Minibinder design against the hydrogenase maturation factor HypA

A histidine next to the N-terminal methionine marked one end of the binding site on bacterial HypA, a protein that helps deliver nickel to hydrogenases. The rest of the site comprised two helices and an exposed strand edge.

Target sequence: MHELYIAQSIISSVKKSLPNNVTADQVTHVRVEAGQLDAVVDETLIFLFDAIKAESGLSAATLTVEIIPVRCRCKACAHEFTLDLPIFLCPQCGSGDVDLLQGRGIRLTGIKADVEED

Starting binder sequence: QKKKTRFIYVDVDLKEAEEEEEISEEEEIKMLIKILRRLLRQNPDKEERMKIIRFFERYARKNGFDDFVEIVLQQ

The 75-residue binder paired its first strand with that edge, ran a long loop past target Ile106 and Ser9, and set two helices against target His2, Leu4 and Phe47. All structures and effects on binding described here were inferred by computation, and none was observed experimentally. Each step mutated the current lead, initially the starting binder, and was compared with it.

Step 1. Arginine 6 to alanine, glutamate 28 to methionine and phenylalanine 55 to tryptophan were tried together. Binder Arg6 had hydrogen-bonded to target Asn21, Glu28 to target His2 and Tyr5, and Phe55 had rested against target Thr44, Phe47 and Leu48. Predicted affinity decreased sharply. Those hydrogen bonds disappeared, although the tryptophan kept the same neighbours. Lost polar contacts may have been responsible, but no mutation could be singled out.

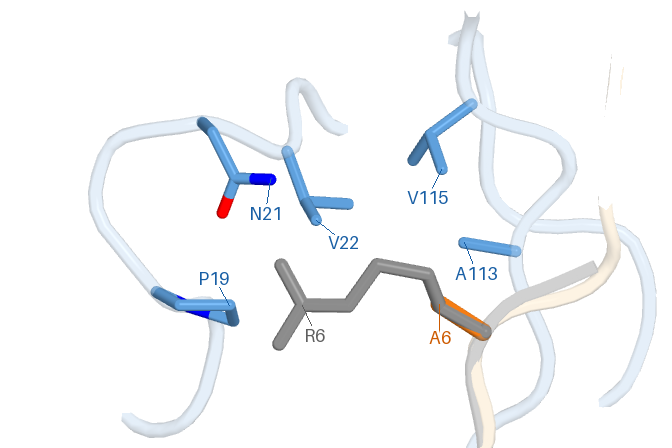
Arginine 6 to alanine near target Asn21, Val22 and Val115, with the old side chain gray, the new one orange and target residues blue. The close-ups each come from a single predicted structure, whose polar contacts are dashed; only those that persist from model to model count as bonds in the text.

Step 2. Asparagine 63 to tyrosine changed a residue in the binder's second helix that had hydrogen-bonded to target His2. The variant was a better predicted binder and became the current lead. The tyrosine lay against target His2 and hydrogen-bonded to target Glu3. Its ring probably covered the histidine while carrying a hydroxyl within reach of the neighbouring acid.

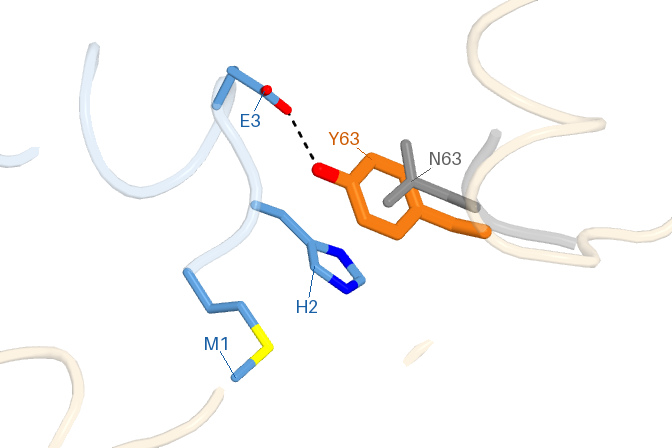
Asparagine 63 to tyrosine, with target Met1, His2 and Glu3.

Step 3. Glutamate 21 to phenylalanine altered a loop position with no lasting target contact. Predicted affinity was essentially unchanged, and the mutation was dropped. The ring settled against target Tyr5, Gln8, Ser9 and Ser12. Why this added packing brought no benefit was unclear, though ordering a flexible loop may have offset it.

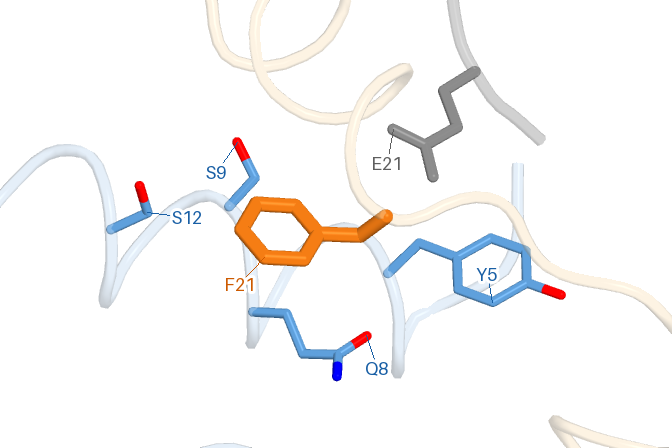
Glutamate 21 to phenylalanine near target Tyr5, Gln8, Ser9 and Ser12, with the old binder laid onto the new pose.

Step 4. Methionine 31 to phenylalanine replaced a side chain in the binder's first helix that touched target Leu4. The variant was expected to bind about as well as the current lead, which was retained. The ring met the same leucine, so its extra bulk apparently added nothing useful.

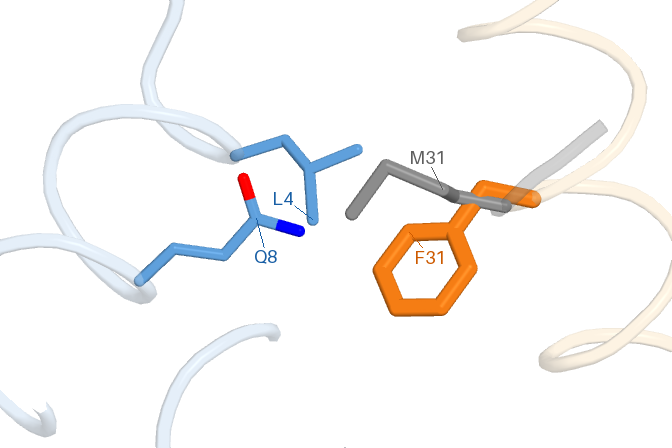
Methionine 31 to phenylalanine, beside target Leu4 and Gln8.

Step 5. This step combined lysine 4 to glutamate, methionine 31 to isoleucine and tyrosine 63 to arginine. The lysine had lain against target Glu117, the methionine against target Leu4, and the tyrosine had engaged target His2 and Glu3. The result was a much poorer predicted binder. The isoleucine preserved its contact, but the new glutamate sat close to the like-charged target Glu117, and the arginine made no hydrogen bond to target Glu3. Repulsion and the missing bond were both plausible causes.

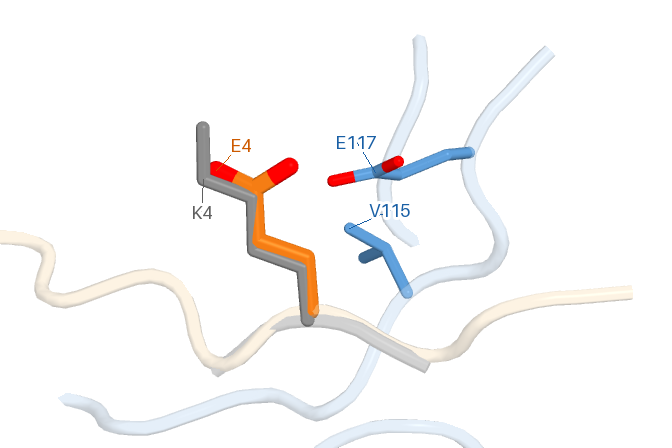
Lysine 4 to glutamate, with target Val115 and Glu117.

Step 6. Glutamate 28 to methionine was tried alone, replacing a first-helix residue that hydrogen-bonded to target His2. Predicted affinity decreased greatly. The methionine touched target His2, Leu4 and Tyr5 but formed no hydrogen bond. Nonpolar packing seemed a poor substitute for a carboxylate facing the histidine, which could also have explained much of step 1.

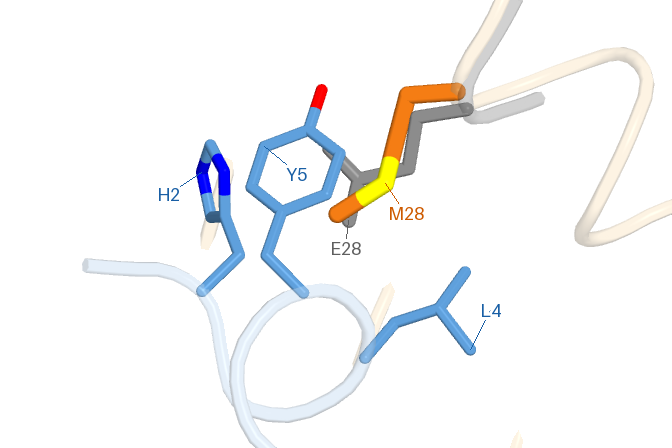
Glutamate 28 to methionine, near target His2, Leu4 and Tyr5.

Step 7. Phenylalanine 65 to methionine changed a loop residue that leaned on target His2 from just beyond the binder's second helix. Predicted affinity held steady, and the current lead stayed. The methionine only grazed the histidine, suggesting that close aromatic contact from this position contributed little.

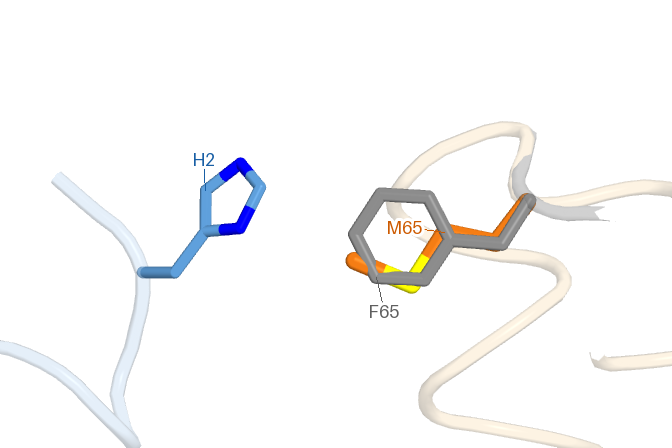
Phenylalanine 65 to methionine, beside target His2.

Step 8. The long loop received valine 12 to lysine, aspartate 13 to tyrosine and leucine 14 to methionine. The valine had touched target Leu108, the aspartate had brushed target Arg107, and the leucine had nestled among target residues including Ile10, Val32, Ile106 and Leu108. The variant was neither a better nor a poorer predicted binder and was set aside. The lysine lost the valine's packing, the tyrosine met target Gly105 and Arg107, and the methionine shifted toward target Ser13. Backbone hydrogen bonds to target Ile106 and Leu108 survived and perhaps kept the loop anchored.

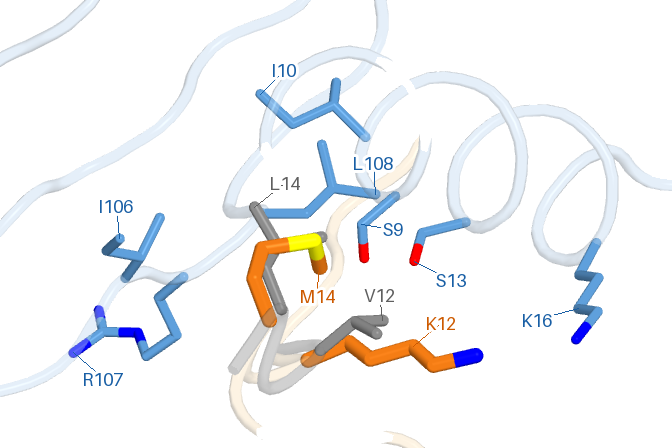
Leucine 14 to methionine and valine 12 to lysine, with target Ile10, Ser13, Ile106 and Leu108.

Step 9. Glutamate 28 to valine, methionine 31 to histidine and leucine 39 to phenylalanine all fell in the binder's first helix. The old residues had contacted, respectively, target His2, Leu4, and the pair Phe47 and Ala51. This design was expected to be a far weaker binder. The valine met target Met1 and Tyr5 instead of His2, the new histidine scarcely reached target Leu4, and the phenylalanine kept only target Phe47. Losing the glutamate's hydrogen bond was again a likely contributor.

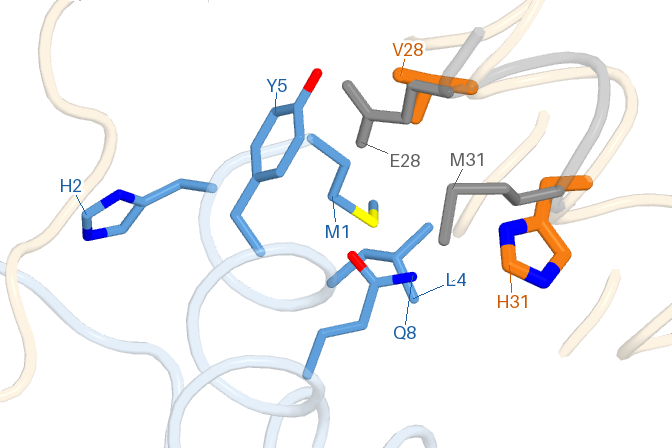
Glutamate 28 to valine and methionine 31 to histidine, near target Met1, His2, Leu4 and Tyr5.

Step 10. Leucine 39 to alanine shortened the side chain lying against target Phe47 and Ala51. Predicted affinity decreased. The alanine made only glancing contact with target Phe47, so a methyl group was probably too short to cover this hydrophobic patch.

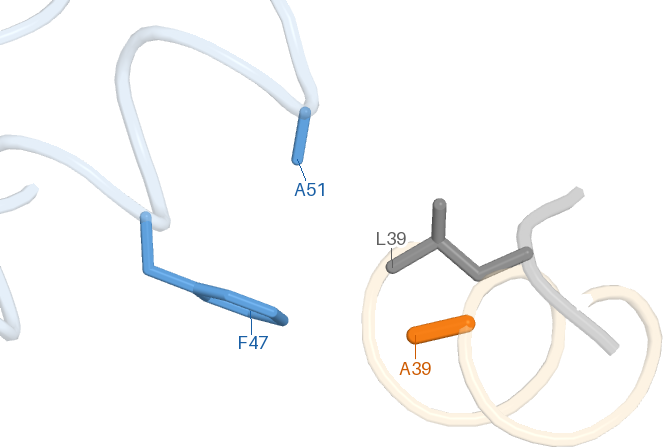
Leucine 39 to alanine, with target Phe47 and Ala51.

Step 11. Aspartate 13 to histidine accompanied glutamate 28 to tyrosine and tyrosine 59 to phenylalanine. Binder Asp13 had brushed target Ile106 and Arg107, and Glu28 had bonded to target His2. Binder Tyr59 had hydrogen-bonded to the backbone of target Leu4 while touching target Thr44 and Leu48. A much poorer predicted binder resulted. It could not be placed reliably on HypA, so its contacts were unknown. Removing both a carboxylate and a hydroxyl may have loosened the hold on the target's N-terminus.

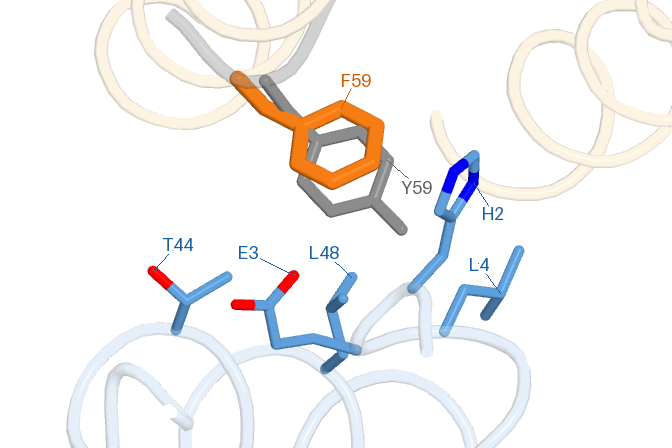
Tyrosine 59 to phenylalanine near target Leu4, Thr44 and Leu48, with the variant laid onto the earlier design's pose.

Step 12. Arginine 6 to isoleucine, isoleucine 23 to alanine and lysine 62 to arginine were made together. Binder Arg6 had contacted target Pro19 and Asn21, Ile23 had touched target Tyr5, and Lys62 had formed a salt bridge with target Glu3. Predicted affinity increased, and this design became the current lead. Binder Ile6 kept the backbone bond to target Ala113 and lay against target Val115, while Ala23 still reached target Tyr5. Binder Arg62 retained the salt bridge, hydrogen-bonded to the backbone of target Ala39 and touched target Val41. Isoleucine's preference for strands and arginine's additional hydrogen-bond donors could each have helped, but their effects were not separated.

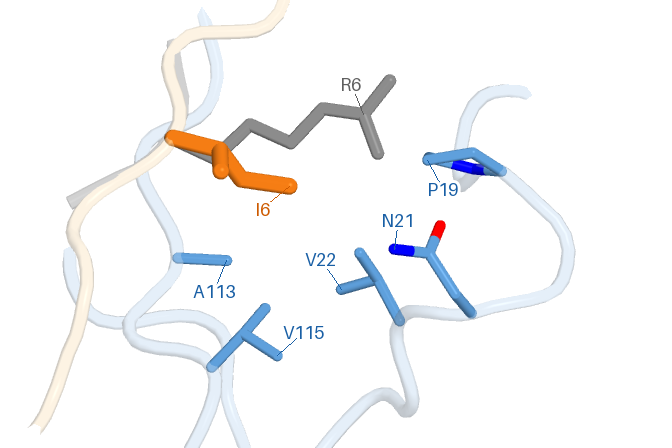
Arginine 6 to isoleucine, with target Pro19, Asn21, Ala113 and Val115.

Step 13. The mutations were tyrosine 9 to asparagine, valine 10 to alanine and glutamate 20 to valine. The tyrosine had skimmed target Thr109, the valine had touched target Leu108 and Thr109, and the glutamate had lacked a stable partner. Predicted affinity stayed about level, and none was kept. Binder Asn9 and Ala10 reproduced the old contacts, including the latter's backbone bond to target Thr109, while binder Val20 reached target Tyr5, Gln8 and Ser9. As in step 3, covering that helix face brought no evident gain.

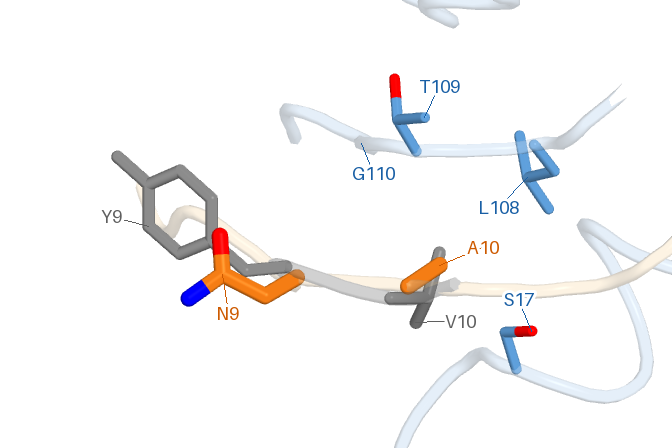
Valine 10 to alanine and tyrosine 9 to asparagine, near target Leu108, Thr109 and Gly110.

Step 14. Phenylalanine 65 to tryptophan enlarged the ring resting on target His2. The variant was expected to be a weaker binder. The tryptophan still touched the histidine, so the contacts did not explain the result. Since methionine had been tolerated, the indole may simply have been too bulky.

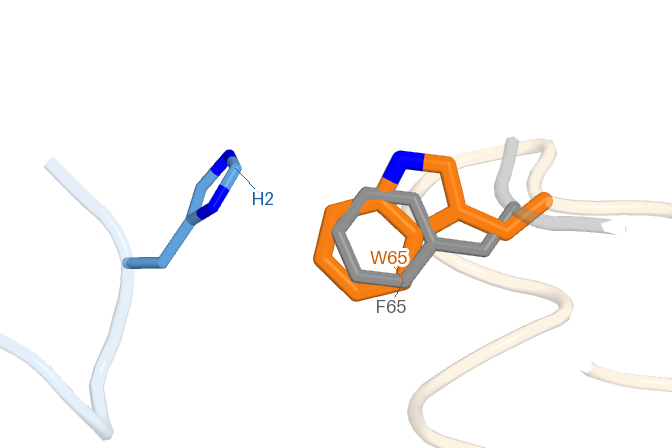
Phenylalanine 65 to tryptophan, beside target His2.

Step 15. Tyrosine 9 to asparagine was tried by itself, at the strand position that skimmed target Thr109. It gave a comparable predicted binder and was not adopted. The asparagine's contact was equally faint, consistent with a side chain peripheral to the interface.

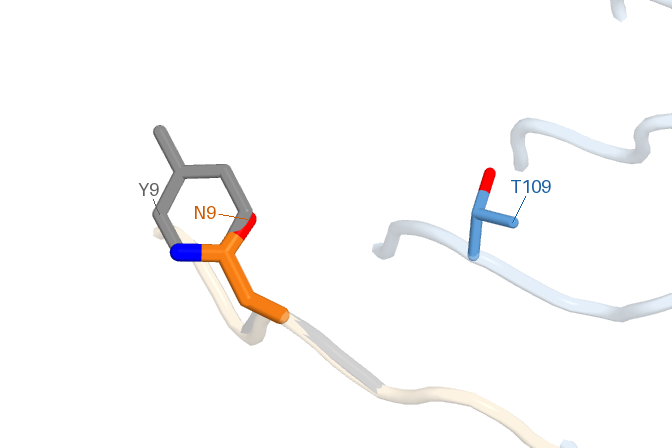
Tyrosine 9 to asparagine, with target Thr109.

Step 16. Glutamine 1 to asparagine shortened the binder's first residue, which had brushed target Glu116 and Asp118. Predicted affinity hardly moved, leaving the current lead in place. The asparagine grazed target Glu117 and Asp118, as might be expected of a loosely held chain end.

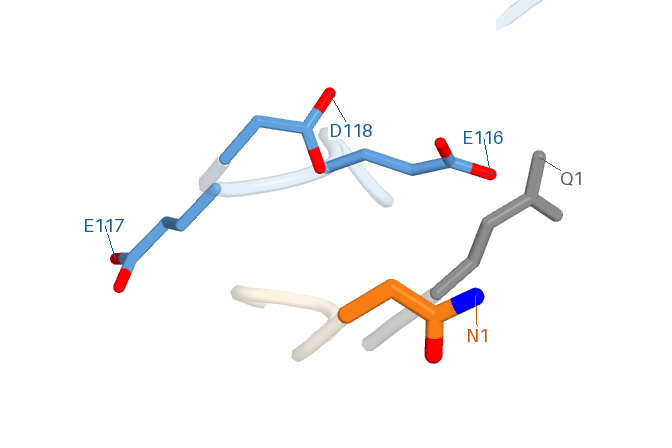
Glutamine 1 to asparagine, near target Glu116, Glu117 and Asp118.

Step 17. Lysine 2 to arginine changed a strand residue whose backbone hydrogen-bonded to that of target Glu117. Expected binding strength was much the same, and the lysine stayed. The arginine made the same bond, which presumably depended little on the side chain.

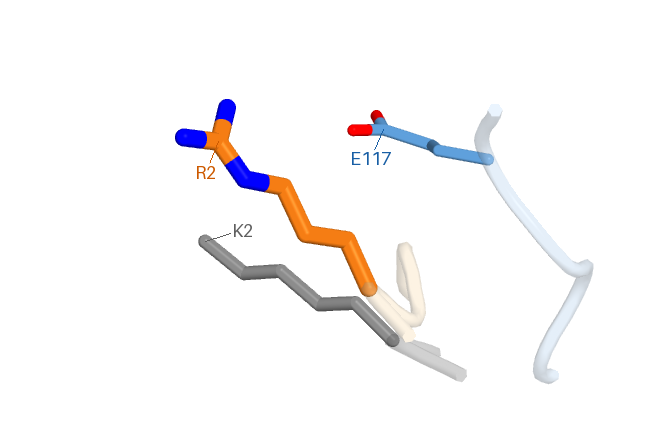
Lysine 2 to arginine, beside target Glu117.

Step 18. Glutamine 1 to asparagine was combined with glutamate 18 to glycine and alanine 23 to proline. The glutamine had brushed HypA's acidic tail, the glutamate had touched target Ser9 and hydrogen-bonded to target Ser12, and the alanine had met target Tyr5. Predicted affinity showed no clear change, and the current lead stood. The asparagine remained peripheral, the proline kept its contact, and the glycine lost both serines. A new salt bridge between binder Glu19 and target Lys16 may have compensated.

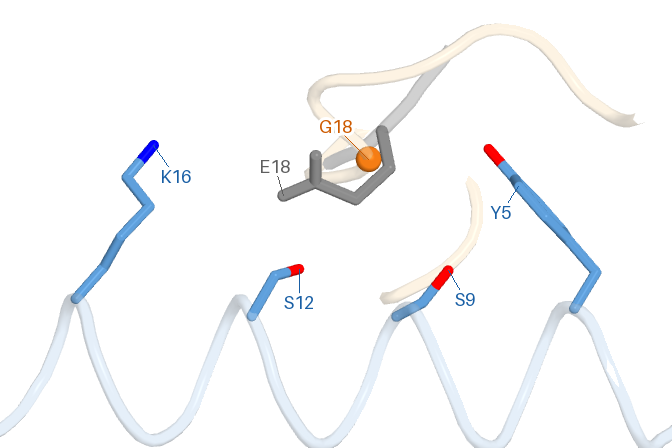
Glutamate 18 to glycine, with target Tyr5, Ser9, Ser12 and Lys16.

The best design overall came from step 12 and was a far better predicted binder than the start. It carried arginine 6 to isoleucine, isoleucine 23 to alanine, lysine 62 to arginine and asparagine 63 to tyrosine.

Final binder sequence: QKKKTIFIYVDVDLKEAEEEEEASEEEEIKMLIKILRRLLRQNPDKEERMKIIRFFERYARRYGFDDFVEIVLQQ

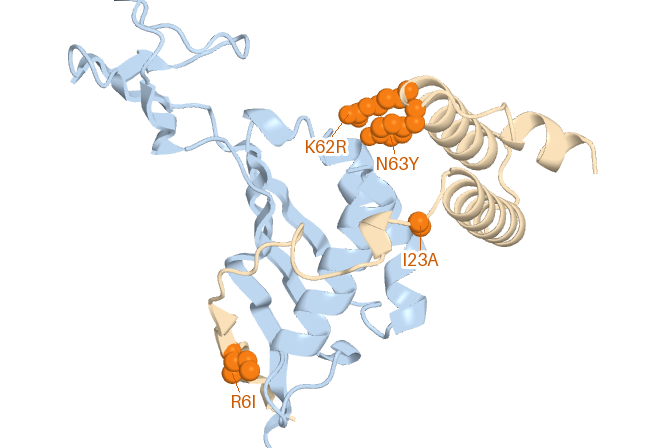
The whole final complex, with the target pale blue, the binder pale orange and side chains that differ from the start as orange spheres.

The predictions favored a binder that met HypA's N-terminus with well-placed polar groups. The clearest evidence supported binder Glu28, bonded to target His2, and binder Tyr63, spanning target His2 and Glu3. Binder Arg62, Ile6 and Ala23 were favored only as a set. The best design also retained backbone pairing along the target strand from Ile106 to Glu117, binder Leu14 in its hydrophobic pocket, and binder Tyr59 bonded to the backbone of target Leu4. Nonpolar binder residues Leu39, Phe55 and Phe56 covered target Phe47.

The predictions argued against replacing binder Glu28, trimming binder Leu39 to alanine or enlarging binder Phe65 to tryptophan, and less certainly against placing an acid beside target Glu117. Conservative changes at the binder's N-terminus and extra hydrophobic contact around target Gln8 and Ser9 offered no predicted advantage.